# A nanobody interface on a Fusobacterium PTS subunit IIB

The surface covered by the nanobody comprised a largely nonpolar helical face and neighbouring strands, bordered by lysines. It belonged to subunit IIB of a Fusobacterium PTS mannose/fructose/N-acetylgalactosamine transporter. All structures and binding outcomes here were computed, and none was measured experimentally.

Target sequence: MIKFCRIDDKLLHGQIVMAWTRFVGAEHIVVVNDEAAQDQFKKMTLGLAKPAGVGLSVFTVEEAIKKLGAGTKKVIMVVTGNTNDALRLAERISEIKEINYGGIRQKENAQKYGDAVFLDEKDIENSKKILEKGVEINIQQLPTHPIVYLKNLL

Starting nanobody: QVQLQESGGGLVQAGGSLRLSCAASGSTSNINLAGWYRQAPGKEREFVAGITRDGATKYADSVKGRFTISRDNAKNTVYLQMNSLKPEDTAVYYCAVLGYSSDGSLRGLVILNGYWGQGTQVTVSS

The predicted pose of the binder on its target:
């Protein structure tokens, strides 16, 4: 079952991913990113960054839809890198009920919505579409941090 | 389970050379990629060089042209030849490998298994 779905533009960020993995009780992490799934050396870096005792797979968005859409018995944490891919997953995987915005770096014309969350106009458009699907969006970098719901800031 | 044993680190003067070795043991049949990473004091661990089973290579820009990665598949050993060493190359160098496996309880998902060596110190004096 998909217990947690997160955007982190660094995909697997050391201590942050360890904290979330333990908090969620994740048995397996699925990283969803088309570029990483097609680059052996990026997969190597990701495979070395995962927490001990937890499985890791790296998929394209389309592979993730096929493999995760039918469900699984394991507790799974999904990590993707941007709001466009998060929307694509939310549209096709009904089990995803909430998405954590953990890390979306500052970029041109982006506004700050959290300490590590900066959204441009395209990110806001994608986020509104996610919310329209009935999927909640929370802003929380670490499990110990306060939760802020994006809908309350729009 | 994979164990990695590094050797060949040490102290060298700028402009010198070192050759690092990393011998892999244990369940080595599933190793697909091997590489070297390094960590200087106060910095994050960074990619240096990688090599696939088929011999394709990648290098960090900072070492391209000076470092050469190679592997001996029969010996399960990965090498890093480091030439024209600079003081900024001073770091702990870690061997790393990536293997693939699968688990039927995950509907045959490909599982990435990364392993680190314990590191070897390279110090380049000016």

Residues are numbered sequentially along each chain, not by an antibody scheme, and belong to the binder unless assigned to the target. Each trial mutated the baseline, the best design up to that point.

## CDR1 and the far end of CDR3

Trial 1 combined N32I and L33V in CDR1. Asn32 had grazed target Gln40, while Leu33 lay against the target helix at Gln40, Phe41 and Met44. Predicted binding was stronger, and the pair entered the baseline. Both new residues kept their predecessors' partners, while framework Tyr37 reached target Met44 and CDR2 Thr52 reached target Gln40. The shorter valine may have let the helix settle closer, although neither mutation was tested alone.

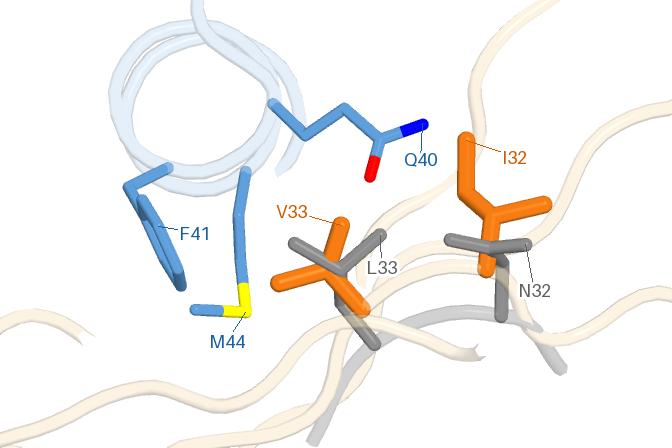
N32I and L33V beside target Gln40, Phe41 and Met44, with old side chains gray, new ones orange and target residues blue. Throughout, dashed lines are the polar contacts of just the one model drawn; some don't hold up in repeat predictions, and the text doesn't count them.

Trial 2 paired V33P with L112V. Val33 had covered the same helical patch, and CDR3 Leu112 had touched target Lys43 and Val58 while hydrogen-bonding, backbone to backbone, with target Leu56. Computed binding was about the same, so the baseline stood. Pro33 retained only target Met44, and Val112 exchanged the old contacts for a backbone hydrogen bond to target Lys50. New packing by Leu98 on target Gly47 and Leu48 may have offset the losses.

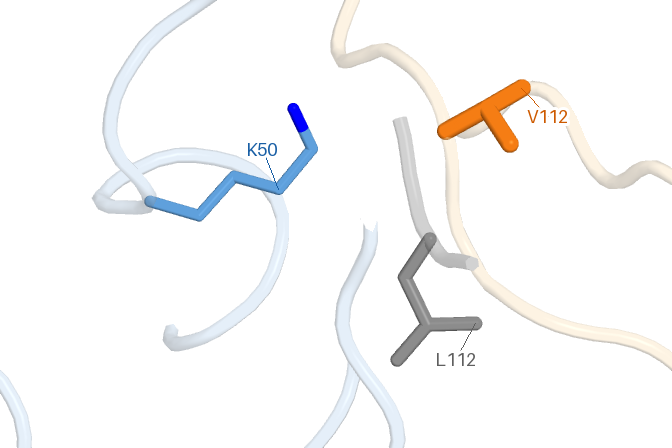
L112V near target Lys50, with the old binder superposed on the new pose.

In trial 3, I111V shortened a CDR3 side chain that rested on target His28. Predicted affinity was essentially unchanged, and isoleucine stayed. Valine only brushed target His28, Gly55 and Leu56, suggesting that the missing methyl group had contributed little.

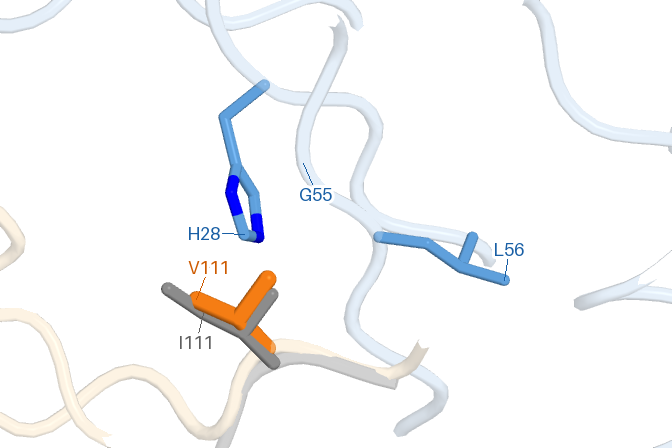
I111V beside target His28, Gly55 and Leu56.

Trial 4 introduced I111K and G114N. Ile111 had contacted target His28, and Gly114 had formed a backbone hydrogen bond with target Gly47. The modelled interaction got weaker, and both were discarded. Lys111 lay on target His28 and Gly55, while Asn114 met target Leu48 without the glycine's hydrogen bond. Tyr37 also lost its bond to target Thr45. Either a partly buried charge or crowding at position 114 could have been responsible.

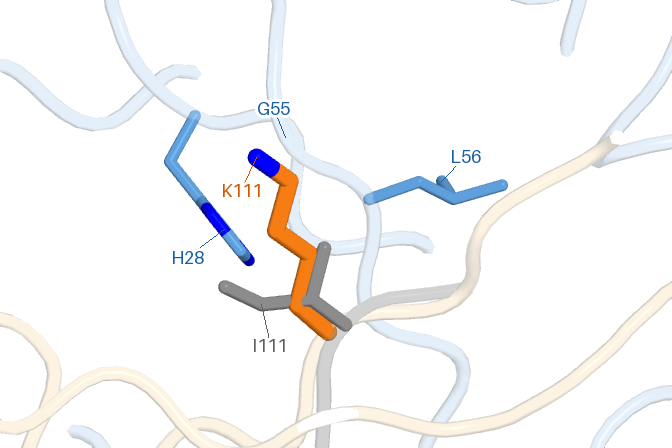
I111K with target His28, Gly55 and Leu56.

## The target helix and the adjoining strand

Trial 5 made V33Y, at the contact with target Gln40, Phe41 and Met44, together with A56W, where the CDR2 alanine had skimmed target Phe41. Computed binding went down sharply, and the pair was rejected. Tyr33 lost target Gln40, and Trp56 made little contact despite its size. The hydrogen bonds from Tyr37 to target Thr45 and from Gly114 to target Gly47 disappeared, consistent with added bulk displacing the helix.

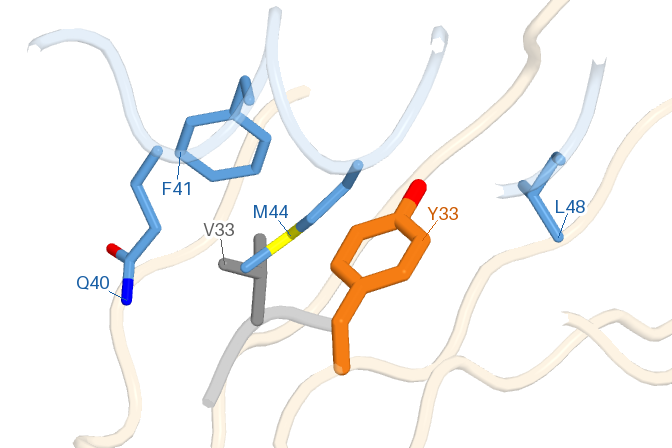
V33Y against target Gln40, Phe41, Met44 and Leu48.

Trial 6 tested L98V alone, at a CDR3 leucine that had leaned on target Lys43 and Met44. Predicted affinity increased, and Val98 was carried forward. It sat against target Met44, Gly47 and Leu48. Meanwhile, Ile32 packed against target Gln40 and Lys43, and Tyr100 hydrogen-bonded to that lysine. The compact side chain probably fitted the helix better and freed Lys43 for other partners, outweighing the loss of the bond between Tyr37 and target Thr45.

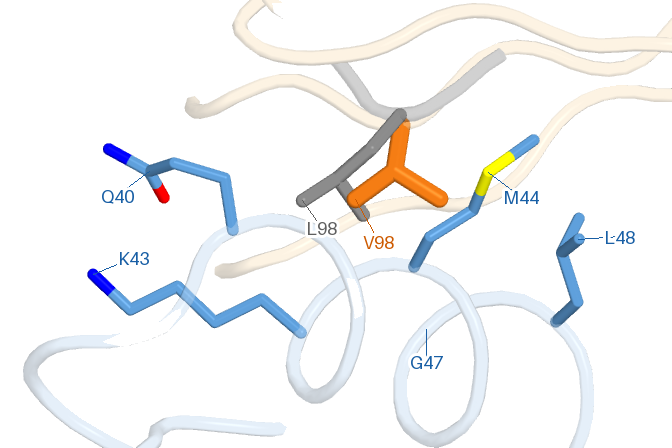
L98V along target Lys43, Met44, Gly47 and Leu48.

The mutation in trial 7, V110L, altered a residue whose backbone hydrogen-bonded to target strand residue Ser57. It was computed to be neutral and was not kept. Leucine preserved the bond and added nothing, as expected for a position acting through its main chain.

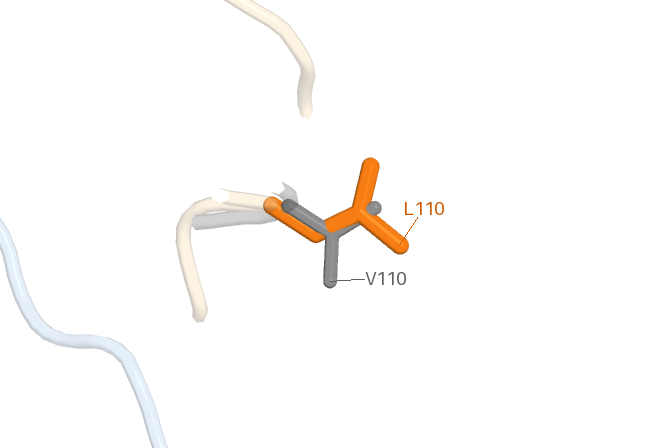
V110L, with no target residue near enough to be drawn.

Trial 8 combined I32Q and V33W. Ile32 had contacted target Gln40 and Lys43, and Val33 the target's Gln40, Phe41 and Met44. Predicted binding was much weaker, leaving the baseline in place. Gln32 shifted to target Met44, while Trp33 spanned target Phe41, Met44 and Leu48. As in trial 5, a large ring at position 33 may have distorted the fit, but both trials included a second mutation.

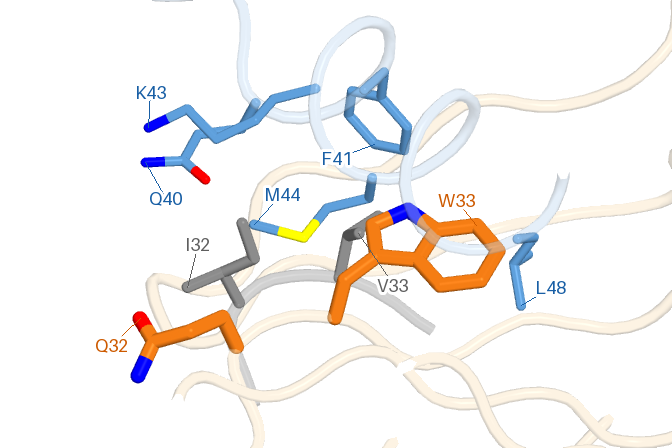
I32Q and V33W around target Gln40, Phe41, Lys43, Met44 and Leu48.

## The middle of CDR3 and the target strands

Trial 9 joined L106Y and L109I. Leu106 had rested on target His28 and Lys74, and Leu109 on target Phe59 and Lys67. The modelled interaction remained about as strong, and neither was adopted. Tyr106 additionally reached target Thr72 and Ile76, while Ile109 kept the leucine's partners. The contacts did not explain why this wider coverage brought no gain.

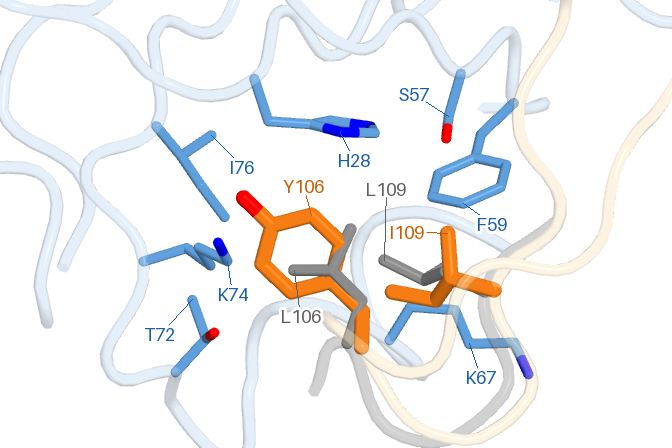
L106Y and L109I among target His28, Phe59, Lys67, Thr72, Lys74 and Ile76.

In trial 10, L109R and L112Q replaced two leucines. Leu109 had touched target Phe59 and Lys67, while Leu112 had touched target Lys43, Gly47 and Leu56, with a backbone bond to the last. The pair was computed to be unfavorable and was dropped. Arg109 merely grazed target Ser57, and Gln112 made only a backbone hydrogen bond to target Lys50. Lost nonpolar packing, perhaps with repulsion between Arg109 and target Lys67, apparently outweighed a new salt bridge from Lys58 to target Asp39.

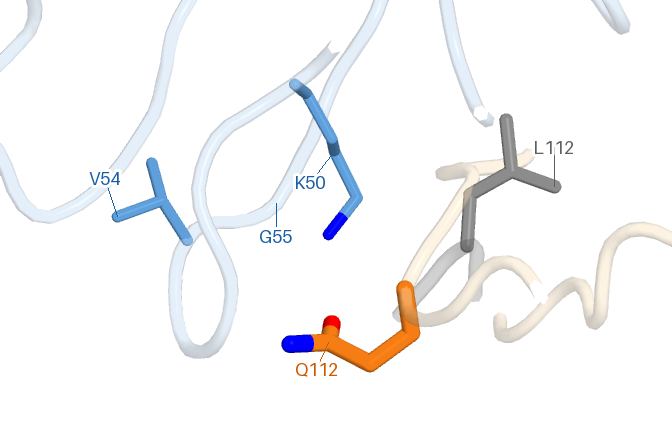
L112Q near target Lys50, Val54 and Gly55, with the old binder overlaid on the new pose.

Trial 11 isolated L109I at the contact with target Phe59 and Lys67. Predicted affinity held steady, so leucine remained. Isoleucine packed only against target Phe59, while the Gly108 backbone bonded to target Lys67. The two isomers probably offered similar nonpolar surface.

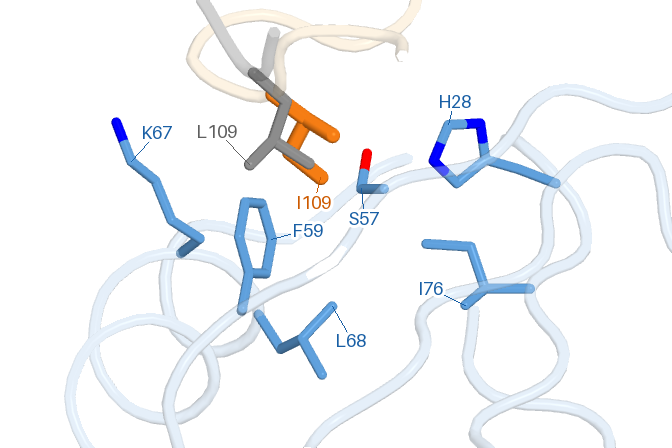
L109I near target Phe59, Lys67, Leu68 and Ile76.

Trial 12 applied S105V to a serine in marginal contact with target Thr72 and Lys74. Computed binding showed no clear change, and the baseline was retained. Valine leaned on target Lys74, but covering a flexible loop lysine probably offered little.

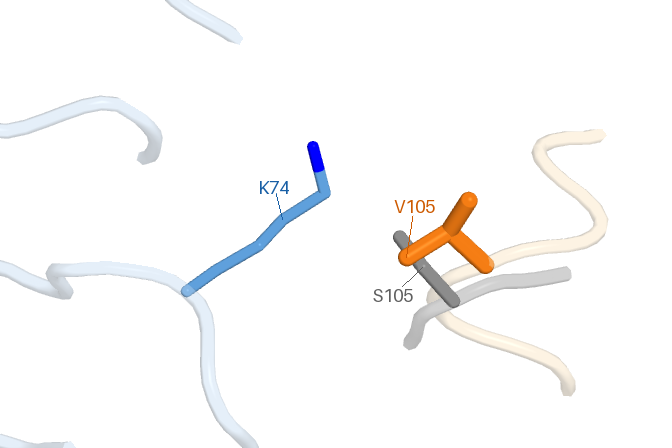
S105V next to target Lys74.

## Contacts across the helix and strands

Trial 13 replaced two glycines through G50S and G114K. CDR2 Gly50 had lain just within reach of target Phe41, and Gly114 of target Gly47, Leu48 and Lys50. Predicted affinity decreased, and both glycines stayed. Ser50 pressed against target Phe41, while Lys114 contacted target Gly47 and Leu48 and hydrogen-bonded to the target backbone at Leu48 and Lys50. However, Val33 lost target Phe41 and Ala96 lost target Leu48, suggesting that the added side chains displaced existing packing.

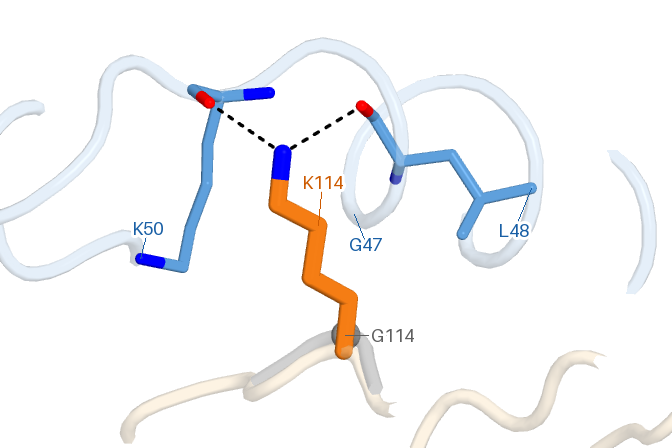
G114K beside target Gly47, Leu48 and Lys50.

Trial 14 examined L112F, where leucine had contacted target Lys43, Gly47 and Leu56. The mutation was computed to be unfavorable and was set aside. Phenylalanine kept the backbone bond to target Leu56 and traded target Gly47 for Val58. These contacts gave no clear explanation, although a rigid ring may have fitted poorly between helix and strand.

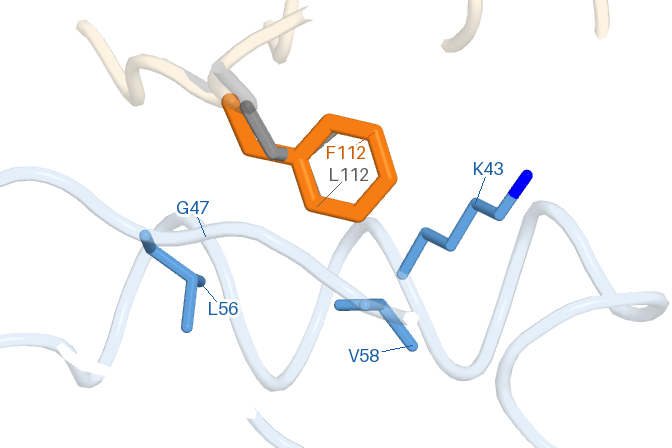
L112F among target Lys43, Gly47, Leu56 and Val58.

Trial 15 made L109W at the leucine facing target Phe59 and Lys67. The modelled interaction got stronger, and Trp109 joined the baseline. The indole kept both partners and added target His28, Val30, Leu68 and Ile76, while the Gly108 backbone bonded to target Lys67. It apparently filled a broad, mostly nonpolar pocket that leucine and isoleucine had only partly occupied and arginine had missed.

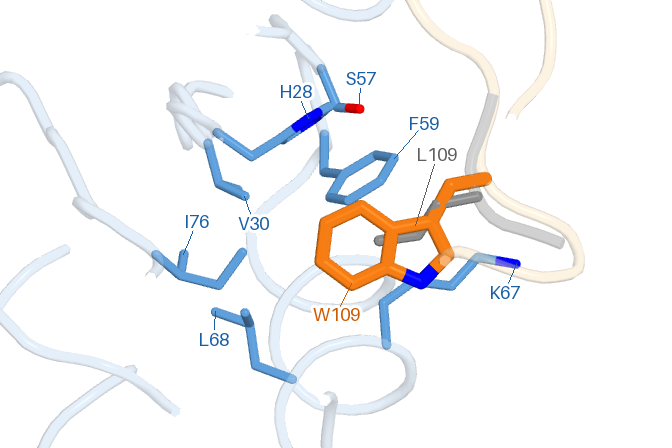
L109W with target His28, Val30, Phe59, Lys67, Leu68 and Ile76.

Trial 16 paired V33L with I111Y. Val33 had contacted target Phe41 and Met44, and Ile111 target His28. Computed binding went down, and neither was retained. Leu33 added target Gln40 and Tyr111 added target Gly55, but Ile32 lost target Lys43. Extra bulk at either position may have disturbed the fit.

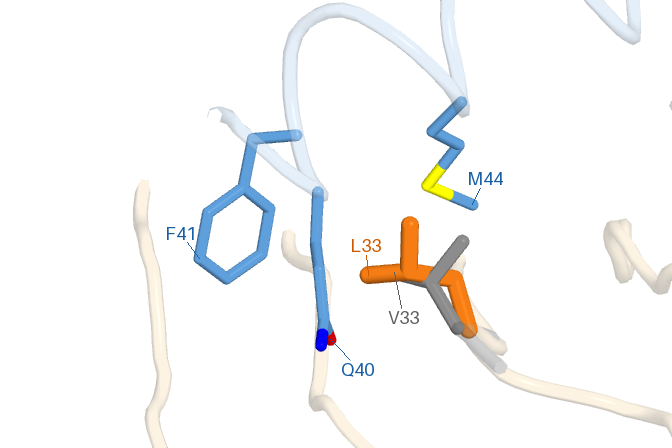
V33L against target Gln40, Phe41 and Met44.

## What the predictions favor on this surface

The best design came from trial 15 and carried N32I, L33V, L98V and L109W. Its predicted binding was much stronger than that of the starting nanobody, and its interface was modelled with confidence.

Final nanobody: QVQLQESGGGLVQAGGSLRLSCAASGSTSNIIVAGWYRQAPGKEREFVAGITRDGATKYADSVKGRFTISRDNAKNTVYLQMNSLKPEDTAVYYCAVVGYSSDGSLRGWVILNGYWGQGTQVTVSS

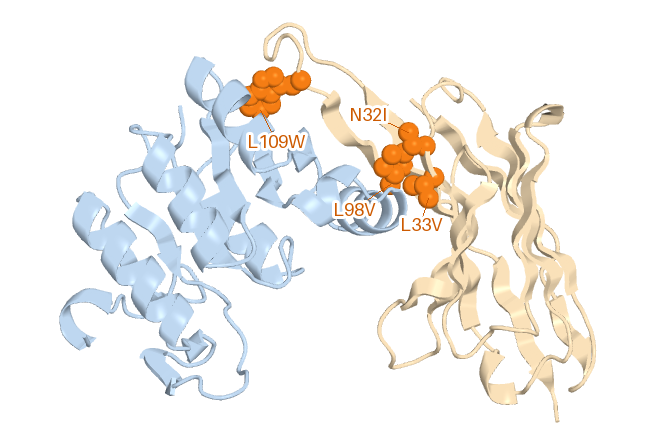
The final complex, with the target pale blue, the binder pale orange and side chains differing from the start as orange spheres.

The predictions favored compact nonpolar side chains against the target helix at Phe41, Met44 and Leu48: valine at binder position 98 and, less certainly, at 33 beside Ile32. Tyr37, Ala96 and Trp116 also covered target Leu48, while Thr52 and Lys58 covered target Phe41. A large aromatic was favored at position 109, in the pocket around target Val30, Phe59, Leu68 and Ile76.

Along the target strand, Val110 and Leu112 made backbone hydrogen bonds, and aliphatic residues suited positions 110 to 112. Polar contacts ran from Tyr100 to target Lys43, from Asp103 to target Lys74 and from Gly108 to target Lys67.

The clearest single change to avoid was phenylalanine at 112. Evidence from paired mutations also argued against aromatics at 33, lysine or tyrosine at 111, arginine at 109 with glutamine at 112, and replacing Gly50 or Gly114. Overall, the predictions favored a close, low-profile fit over the helix, with bulk reserved for the pocket facing position 109.